User: What surface does this minibinder cover on its target, the flagellar protein FliJ from the FCB group?

Target sequence: MRKFQFRFQRVYELKERLEDVRRATLGEAVSALETDRQELRRIEEARGERREASRGEAGQQLDPGLLQLASNFGLRLERESGEQEEQVRLAQTVADEKRDELVEATRDRKVFEILRDRAAATHRKQAQRQELRTLDELGGQQHHRKETDED

Starting binder sequence: STPADRVAEFIERELDDQLDRVDDPISERAAQWNALWARIRRRLIAAYGKEELREIARELAARDGENKQLYDVVVFVIERAVEDIEAAEQ

The predicted pose of the binder on its target:
């Protein structure tokens, strides 16, 4: 019986490795996105703390220089929030791109897996037919006058 | 030769060329494979219409014999090219 060989086995194996690479790069992109989201949350928490502190200060007479300094800090946080929101948006785009690449790599791997399975099934059928012909020839040489009636 | 023969021979040649590069570093091979499939699909789309591609795929899918494994791969590639055409129409 001849051994089964899939002509494109090396392609199938490369597709599996590419799928693994795409999975890893998506994982990296998702981690980077989460880091950027954490930084945004930190900035938003600082802005919330600043608003709470300013509300308490509104009931007090304060030095105009201190009020200007507090206003400048608040403007800085607002700028940093906007910049970080853009970083989150960019990281989300990268993660979405890597996810699409993984989906495509998975489709490719599954297609080659199906093609390999189909070729293997065809090979088993051919090997089974060859074995049955061999057994039939041996049976015909020894005992061949009886037939099985299916009805 | 028929269009089905030409497509199958073209794709076989492109796949064999990439099989010679399997030992390259995985990062380079990932880029090479993405570019290969895109290039093949674009050339099929440039050379054939959607209905021609479907006819070629049907002919190759019906073939049997020693090259059946190749023809099944070619049919898969053609179906992806048809998907690209249909996506562009939307």
């Amino acid at each position: 019986m001849r051994k089964f060989q899939f002509r494109f086995q090396r392609v199938y194996e490369l597709k599996e490795r590419l799928e693994d690479v795409r999975r890893a790069t998506l994982g990296e992109a998702v981690s980077a996105l989460e880091t950027d989201r954490q930084e945004l949350r930190r900035i938003e928490e600082a802005r919330g703390e600043r608003r709470e502190a300013s509300r308490g200060e509104a009931g007090q007479q304060l030095d105009p220089g201190l009020l200007q300094l507090a206003s400048n800090f608040g403007l800085r946080l607002e700028r940093e929030s906007g910049e970080q929101e853009e970083q989150v948006r960019l990281a989300q785009t990268v993660a979405d791109e890597k996810r699409d690449e993984l989906v495509e790599a998975t489709r490719d791997r599954k297609v080659f897996e199906i093609l390999r399975d189909r070729a293997a099934a065809t090979h088993r059928k051919q090997a089974q037919r060859q074995e049955l012909r061999t057994l039939d020839e041996l049976g015909g040489q020894q005992h061949h006058r009886k037939e099985t009636d299916e009805d | 030769s028929t269009p089905a023969d030409r497509v199958a021979e073209f794709i076989e040649r492109e796949l064999d060329d990439q099989l010679d590069r399997v030992d390259d570093p995985i990062s380079e091979r990932a880029a090479q494979w993405n570019a290969l499939w895109a290039r093949i699909r674009r050339r099929l789309i440039a050379a054939y219409g959607k209905e021609e591609l479907r006819e070629i795929a049907r002919e190759l899918a019906a073939r049997d014999g020693e090259n059946k494994q190749l023809y099944d791969v070619v049919v898969f590639v053609i179906e992806r090219a048809v998907e690209d055409i249909e996506a562009a129409e939307q």

Model: It covers parts of two target helices and the loop from F4 to F8. The target's F8, V11, L14, L18, V111, F112 and L115 form a hydrophobic patch, bordered by mostly positive residues such as R7, R10, K15, R17, R107 and R118. The structures here are computed, so every effect on binding is a prediction rather than a measurement.

User: Taking the starting binder as the working design, what does W37A do?

Model: Predicted affinity is about unchanged, so the working design keeps W37. This tryptophan, in binder helix 2, lies against the target's K15 and F112. Alanine makes no lasting contact, and the binder's W33 also loses touch with target L18. The large ring seems to bring little net benefit in this setting.

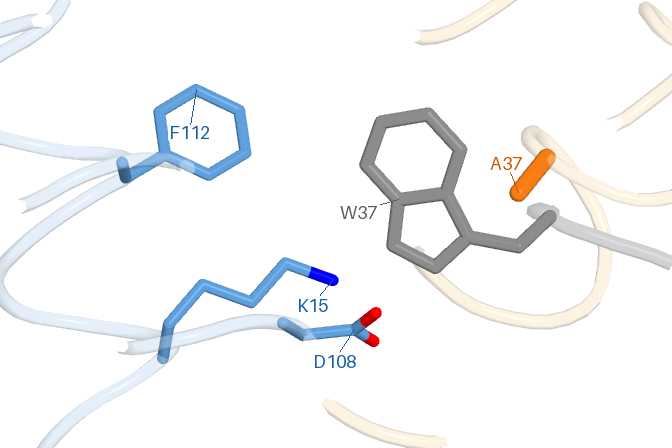
Binder mutation W37A, with the old side chain in gray, the new one in orange, and target residues K15, D108 and F112 in blue. Each close-up shows one of several predicted models, with close polar atoms joined by dashes; the discussion ignores those that don't recur across predictions.

User: What about W33L, one turn back along that helix?

Model: Predicted affinity rises sharply, and this mutant becomes the working design. Tryptophan touches the target's V11, L14, K15 and L18, while leucine keeps only V11 and L14. However, the binder's A30 now meets target R17, and its N34 meets target L18. A smaller hydrophobic side chain may let the helix settle better, even though binder R29 ends up near the similarly charged target R10.

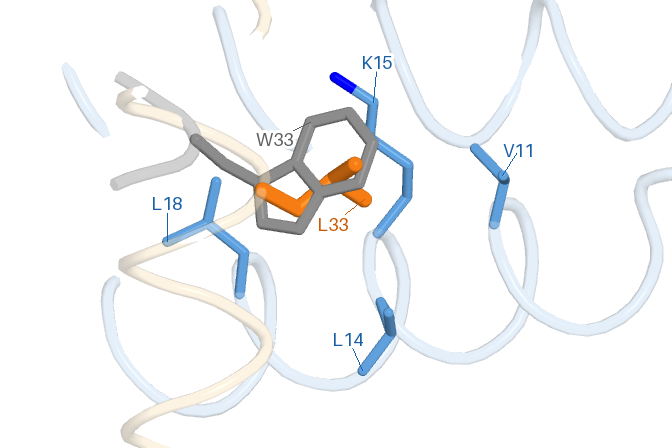
W33L beside the target's V11, L14, K15 and L18.

User: How does L19M fare?

Model: It is expected to hurt, so L19 stays. From helix 1, leucine rests against the target's R10 and V11. Methionine keeps both and also reaches target F8, but the binder's Q69 loses its contact with that ring. The longer, more flexible chain may disturb the fit around F8.

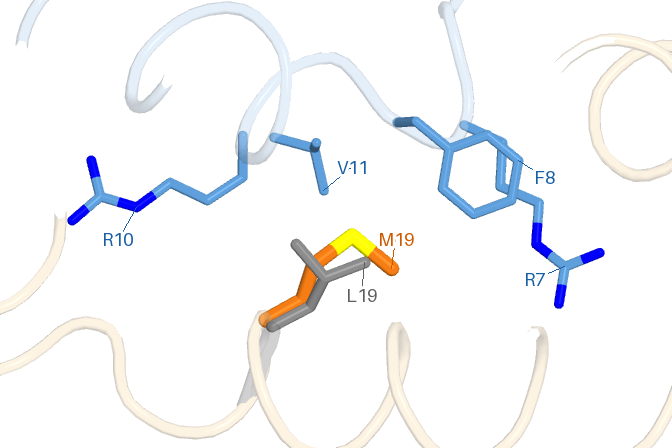
L19M with target residues R7, F8, R10 and V11.

User: And Q69E?

Model: Predicted affinity holds about level, and the mutation is not kept. At this helix 4 position, either residue touches the target's F6, F8 and A119 and hydrogen-bonds to the backbone of R7. Their similar shapes may matter more than the charge. The binder's E12 stops nestling against target R7, at no evident cost.

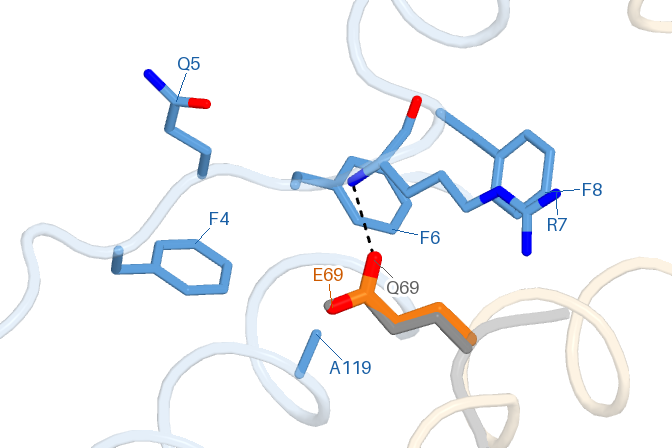
Q69E among the target's F4, Q5, F6, R7, F8 and A119.

User: What happens with E12W, L19Q and V22Y together?

Model: This mutant is far less likely to bind, by the model, and is set aside. In the working design, E12 in helix 1 forms a salt bridge with target R7, L19 covers target R10 and V11, and the loop residue V22 grazes R10. The mutant cannot be placed reliably, so its contacts are unknown. Losing a charge pair and making a hydrophobic contact polar could both cost something, but no single mutation can be blamed.

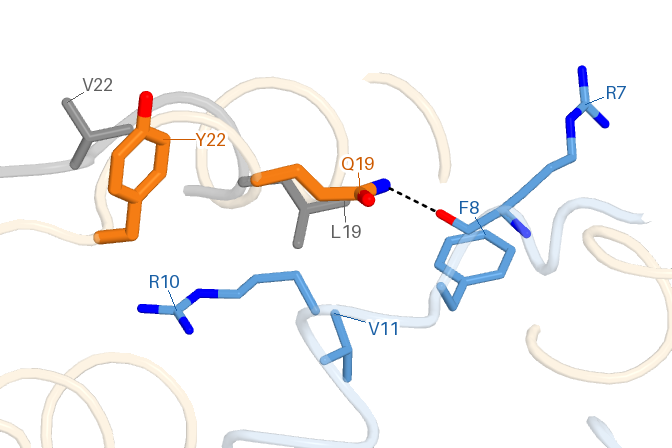
L19Q and V22Y with the target's R7, F8, R10 and V11.

User: How about combining I26D, W37H and F76A?

Model: The set is expected to make little difference, and the working design stands. In the binder's loop, I26 leans on target L14 and R17, which aspartate only brushes. H37 trades tryptophan's contacts for a hydrogen bond to target K15. In helix 4, F76 covers the target's D108, V111 and F112, whereas alanine just skims V111 and L115.

Elsewhere, binder L19 and P25 gain contact with target F8 and L14, while binder R29, Q69 and R80 draw away from target L14, F8 and R107, respectively. The contacts do not explain why these losses are tolerated.

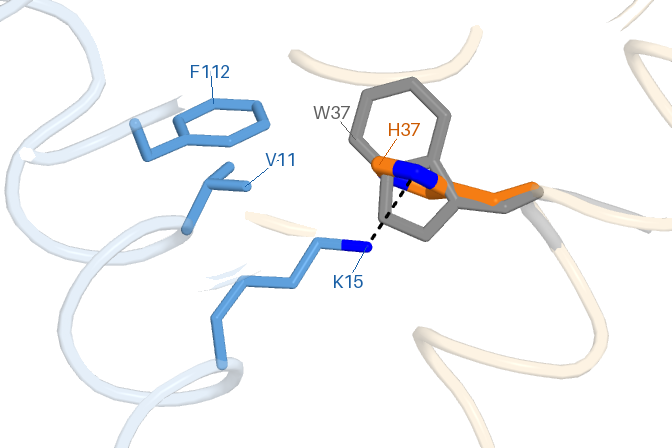
W37H near target residues V11, K15 and F112.

User: What does E12D do?

Model: Predicted affinity falls, so E12 remains. Aspartate preserves the salt bridge to target R7 but, being a carbon shorter, no longer lies snugly against it. Binder A30 and N34 also lose their contacts with target R17 and L18, although binder Q69 gains a hydrogen bond to the backbone of target Q5. Reach appears to matter here as well as charge.

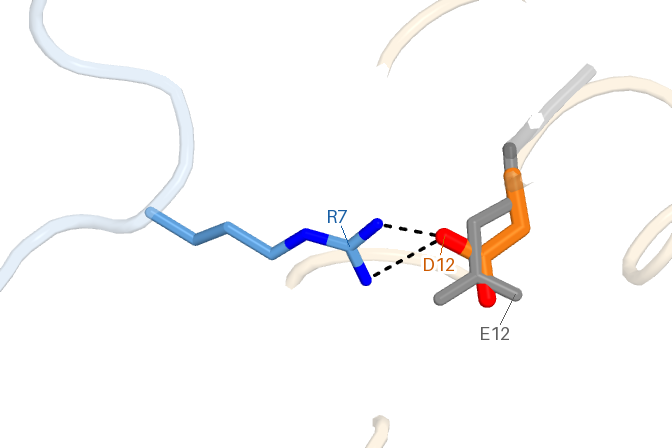
E12D next to the target's R7.

User: And W37D?

Model: It is expected to hurt badly and is not carried forward. Tryptophan sits against target K15 and F112, but the model finds no dependable arrangement for the mutant. Since alanine is tolerated here in the starting binder, lost bulk alone is an unlikely cause. More plausibly, a short, charged group is costly to bury beside the hydrophobic patch, even with a lysine nearby.

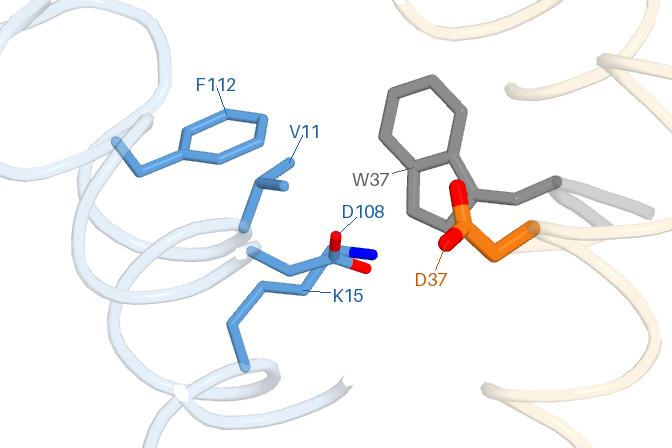
W37D, with the mutant laid onto the earlier design's pose, beside target V11, K15, D108 and F112.

User: What is the effect of D20Y?

Model: By the model, the mutant is about as likely to bind, so D20 stays. This helix 1 aspartate has no persistent target contact. Tyrosine reaches target R10, but binder L33 loses contact with target V11, and the two changes may offset each other.

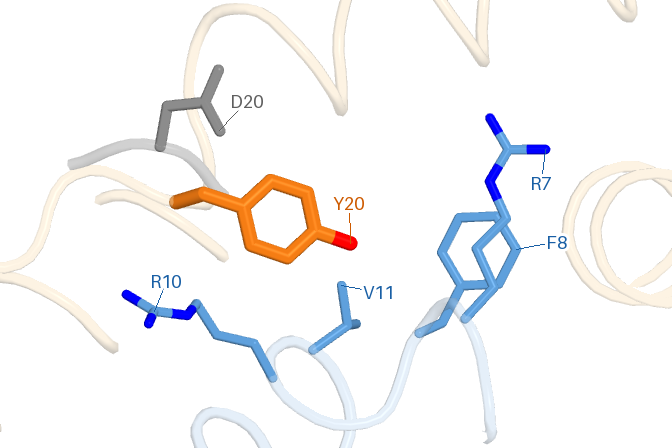
D20Y with target residues R7, F8, R10 and V11.

User: How does L15S compare?

Model: Predicted affinity falls, and the working design retains L15. That helix 1 leucine sits against target F8, which the small, polar serine hardly reaches. Binder Q69 also loses F8, while gaining a hydrogen bond to the backbone of target Q5, and binder W37 loses target F112. This suggests that F8 needs hydrophobic cover from position 15.

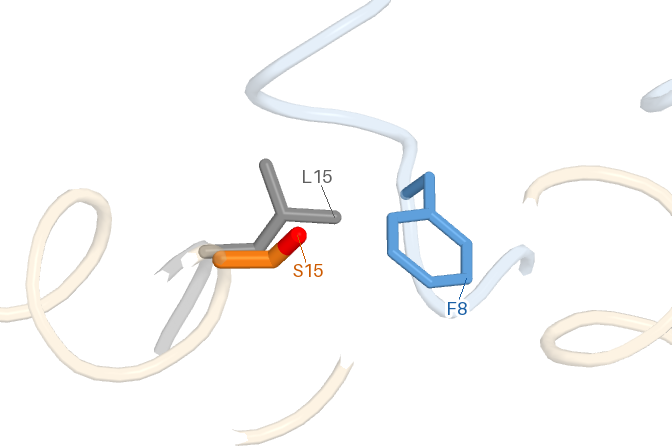
L15S beside the target's F8.

User: What about E12R, D20E and L70M in one mutant?

Model: Together they are expected to hurt, and none is kept. Arginine at 12 gives up the salt bridge and makes only glancing contact with target R7. Position 20 remains clear of the target, and methionine at 70, in helix 4, touches target F8 as leucine does. The charge reversal is the likeliest cause, though this mutant does not isolate it.

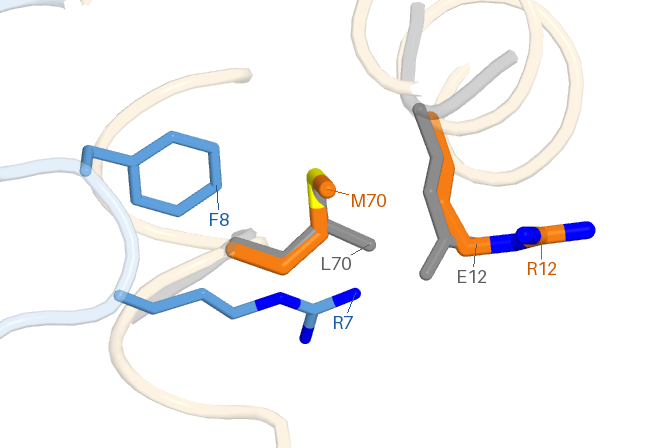
L70M and E12R with target residues R7 and F8.

User: What does W37F do?

Model: Predicted affinity rises, and W37F joins W33L in the working design. Phenylalanine keeps the contact with target K15 and exchanges F112 for V11, while binder S27 gains a hydrogen bond to target R17. A compact, nonpolar ring seems to suit this spot, offering contact that alanine lacks without tryptophan's bulk or aspartate's charge.

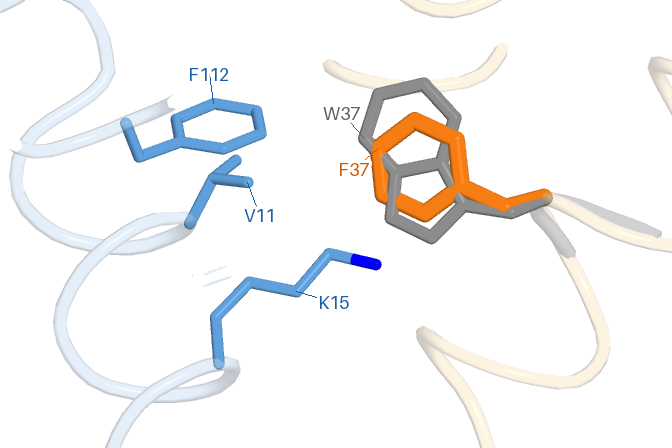
W37F among the target's V11, K15 and F112.

User: And S27L, F37H and E83L together?

Model: Predicted affinity falls steeply, so the working design is unchanged. Leucine at 27, in helix 2, loses the hydrogen bond to target R17 and only grazes R17 and V21. Histidine replaces phenylalanine's close fit against target V11 and K15 with a hydrogen bond to K15. In helix 4, E83L removes the salt bridge to target R107. New contacts from binder L33 to target K15 and binder R80 to target E104 apparently cannot compensate, and each mutation's share of the loss is unknown.

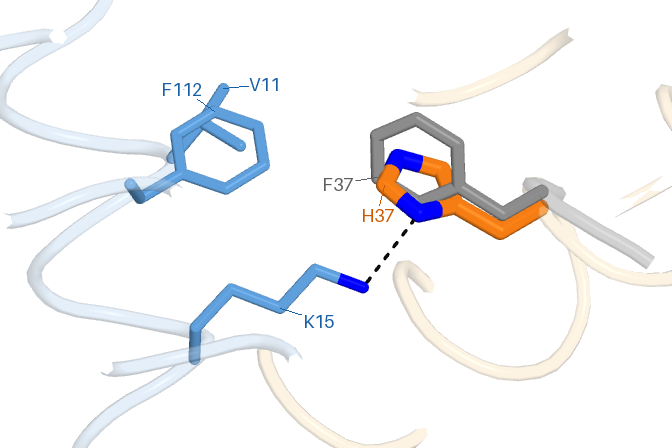
F37H with target residues V11, K15 and F112.

User: What comes of I26S, R29A and A31E?

Model: This combination is expected to help, and all three enter the working design. Serine at 26 touches target L14 and R17 more lightly than isoleucine does. In helix 2, R29A removes a positive charge near target R10, leaving faint contact with L14, and A31E gives a previously unengaged position a salt bridge to target R22. The backbone of binder V22 gains a hydrogen bond to target R10, while binder S27 loses its bond to R17. Better charge matching is a reasonable explanation, but the credit belongs to the set.

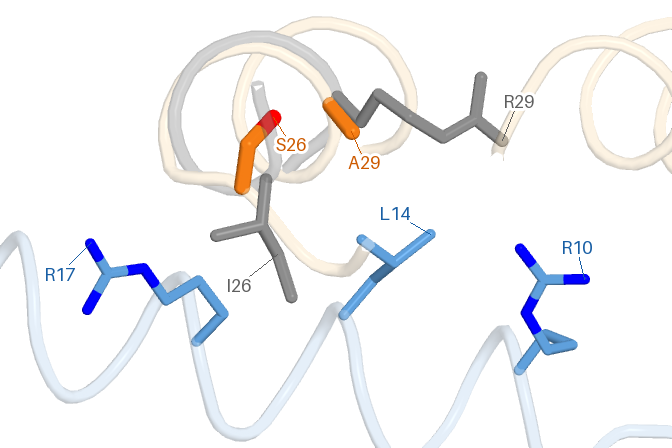
I26S and R29A near the target's R10, L14 and R17.

User: How does D16P fare?

Model: The model makes this mutant much less likely to bind, so D16 stays. In helix 1, aspartate forms a salt bridge with target R7, which proline scarcely touches. Binder E12 loses its own hold on R7, and binder L19 shifts from target V11 to F8, although binder Q69 gains contacts with target Q5 and R7. Proline lacks the backbone hydrogen that a helix uses for bonding, so it may distort helix 1 as well as removing a charge.

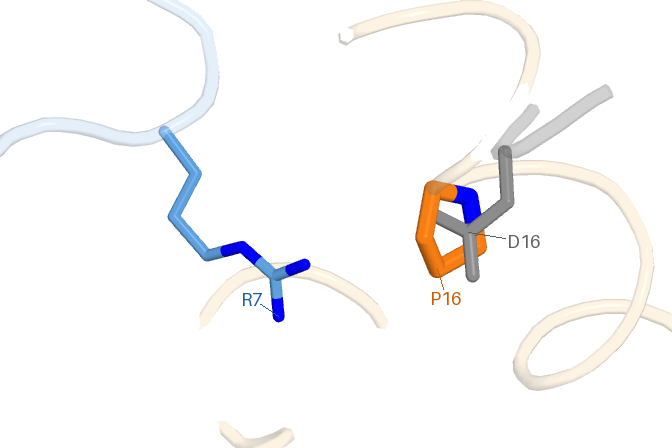
D16P beside target R7, with the old binder laid onto the new pose.

User: Which design comes out best overall?

Model: The one carrying I26S, R29A, A31E, W33L and W37F. By the model, it is far more likely to bind than the starting binder, and its interface is predicted with confidence.

Final binder sequence: STPADRVAEFIERELDDQLDRVDDPSSEAAEQLNALFARIRRRLIAAYGKEELREIARELAARDGENKQLYDVVVFVIERAVEDIEAAEQ

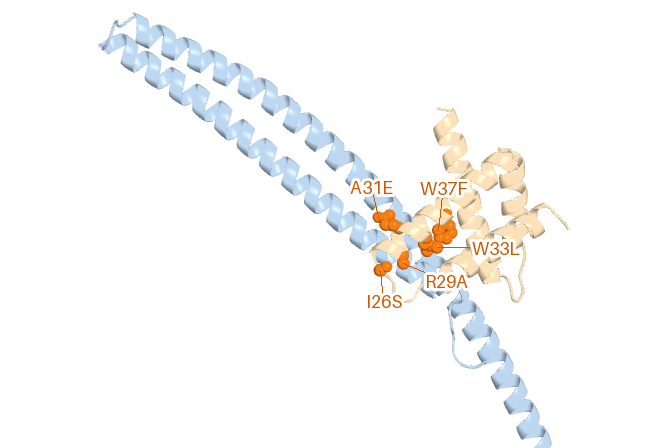
The whole final complex, with the target in pale blue, the binder in pale orange, and side chains that differ from the start as orange spheres.

User: So what does this target want from a binder?

Model: The predictions favor moderately sized hydrophobic side chains on helix 2: leucine at 33 against target V11 and L14, and phenylalanine at 37 against target V11 and K15. On helix 1, they favor leucine at 15 over target F8 and at 19 over target R10 and V11. Binder Q69, L70, V73 and F76 cover more of the patch, although Q69E and a combination containing F76A are tolerated.

Around the edge, the predictions favor acidic residues facing the target's arginines, most clearly binder E12 and D16 at target R7. Binder E31, D72 and E83 pair with target R22, R118 and R107, and binder R80 with target D108, though none of these is tested alone. The predictions argue against aspartate at 37, a shorter acid at 12, serine at 15, methionine at 19 and proline at 16, and, less certainly, against positive charges facing target R7 or R10.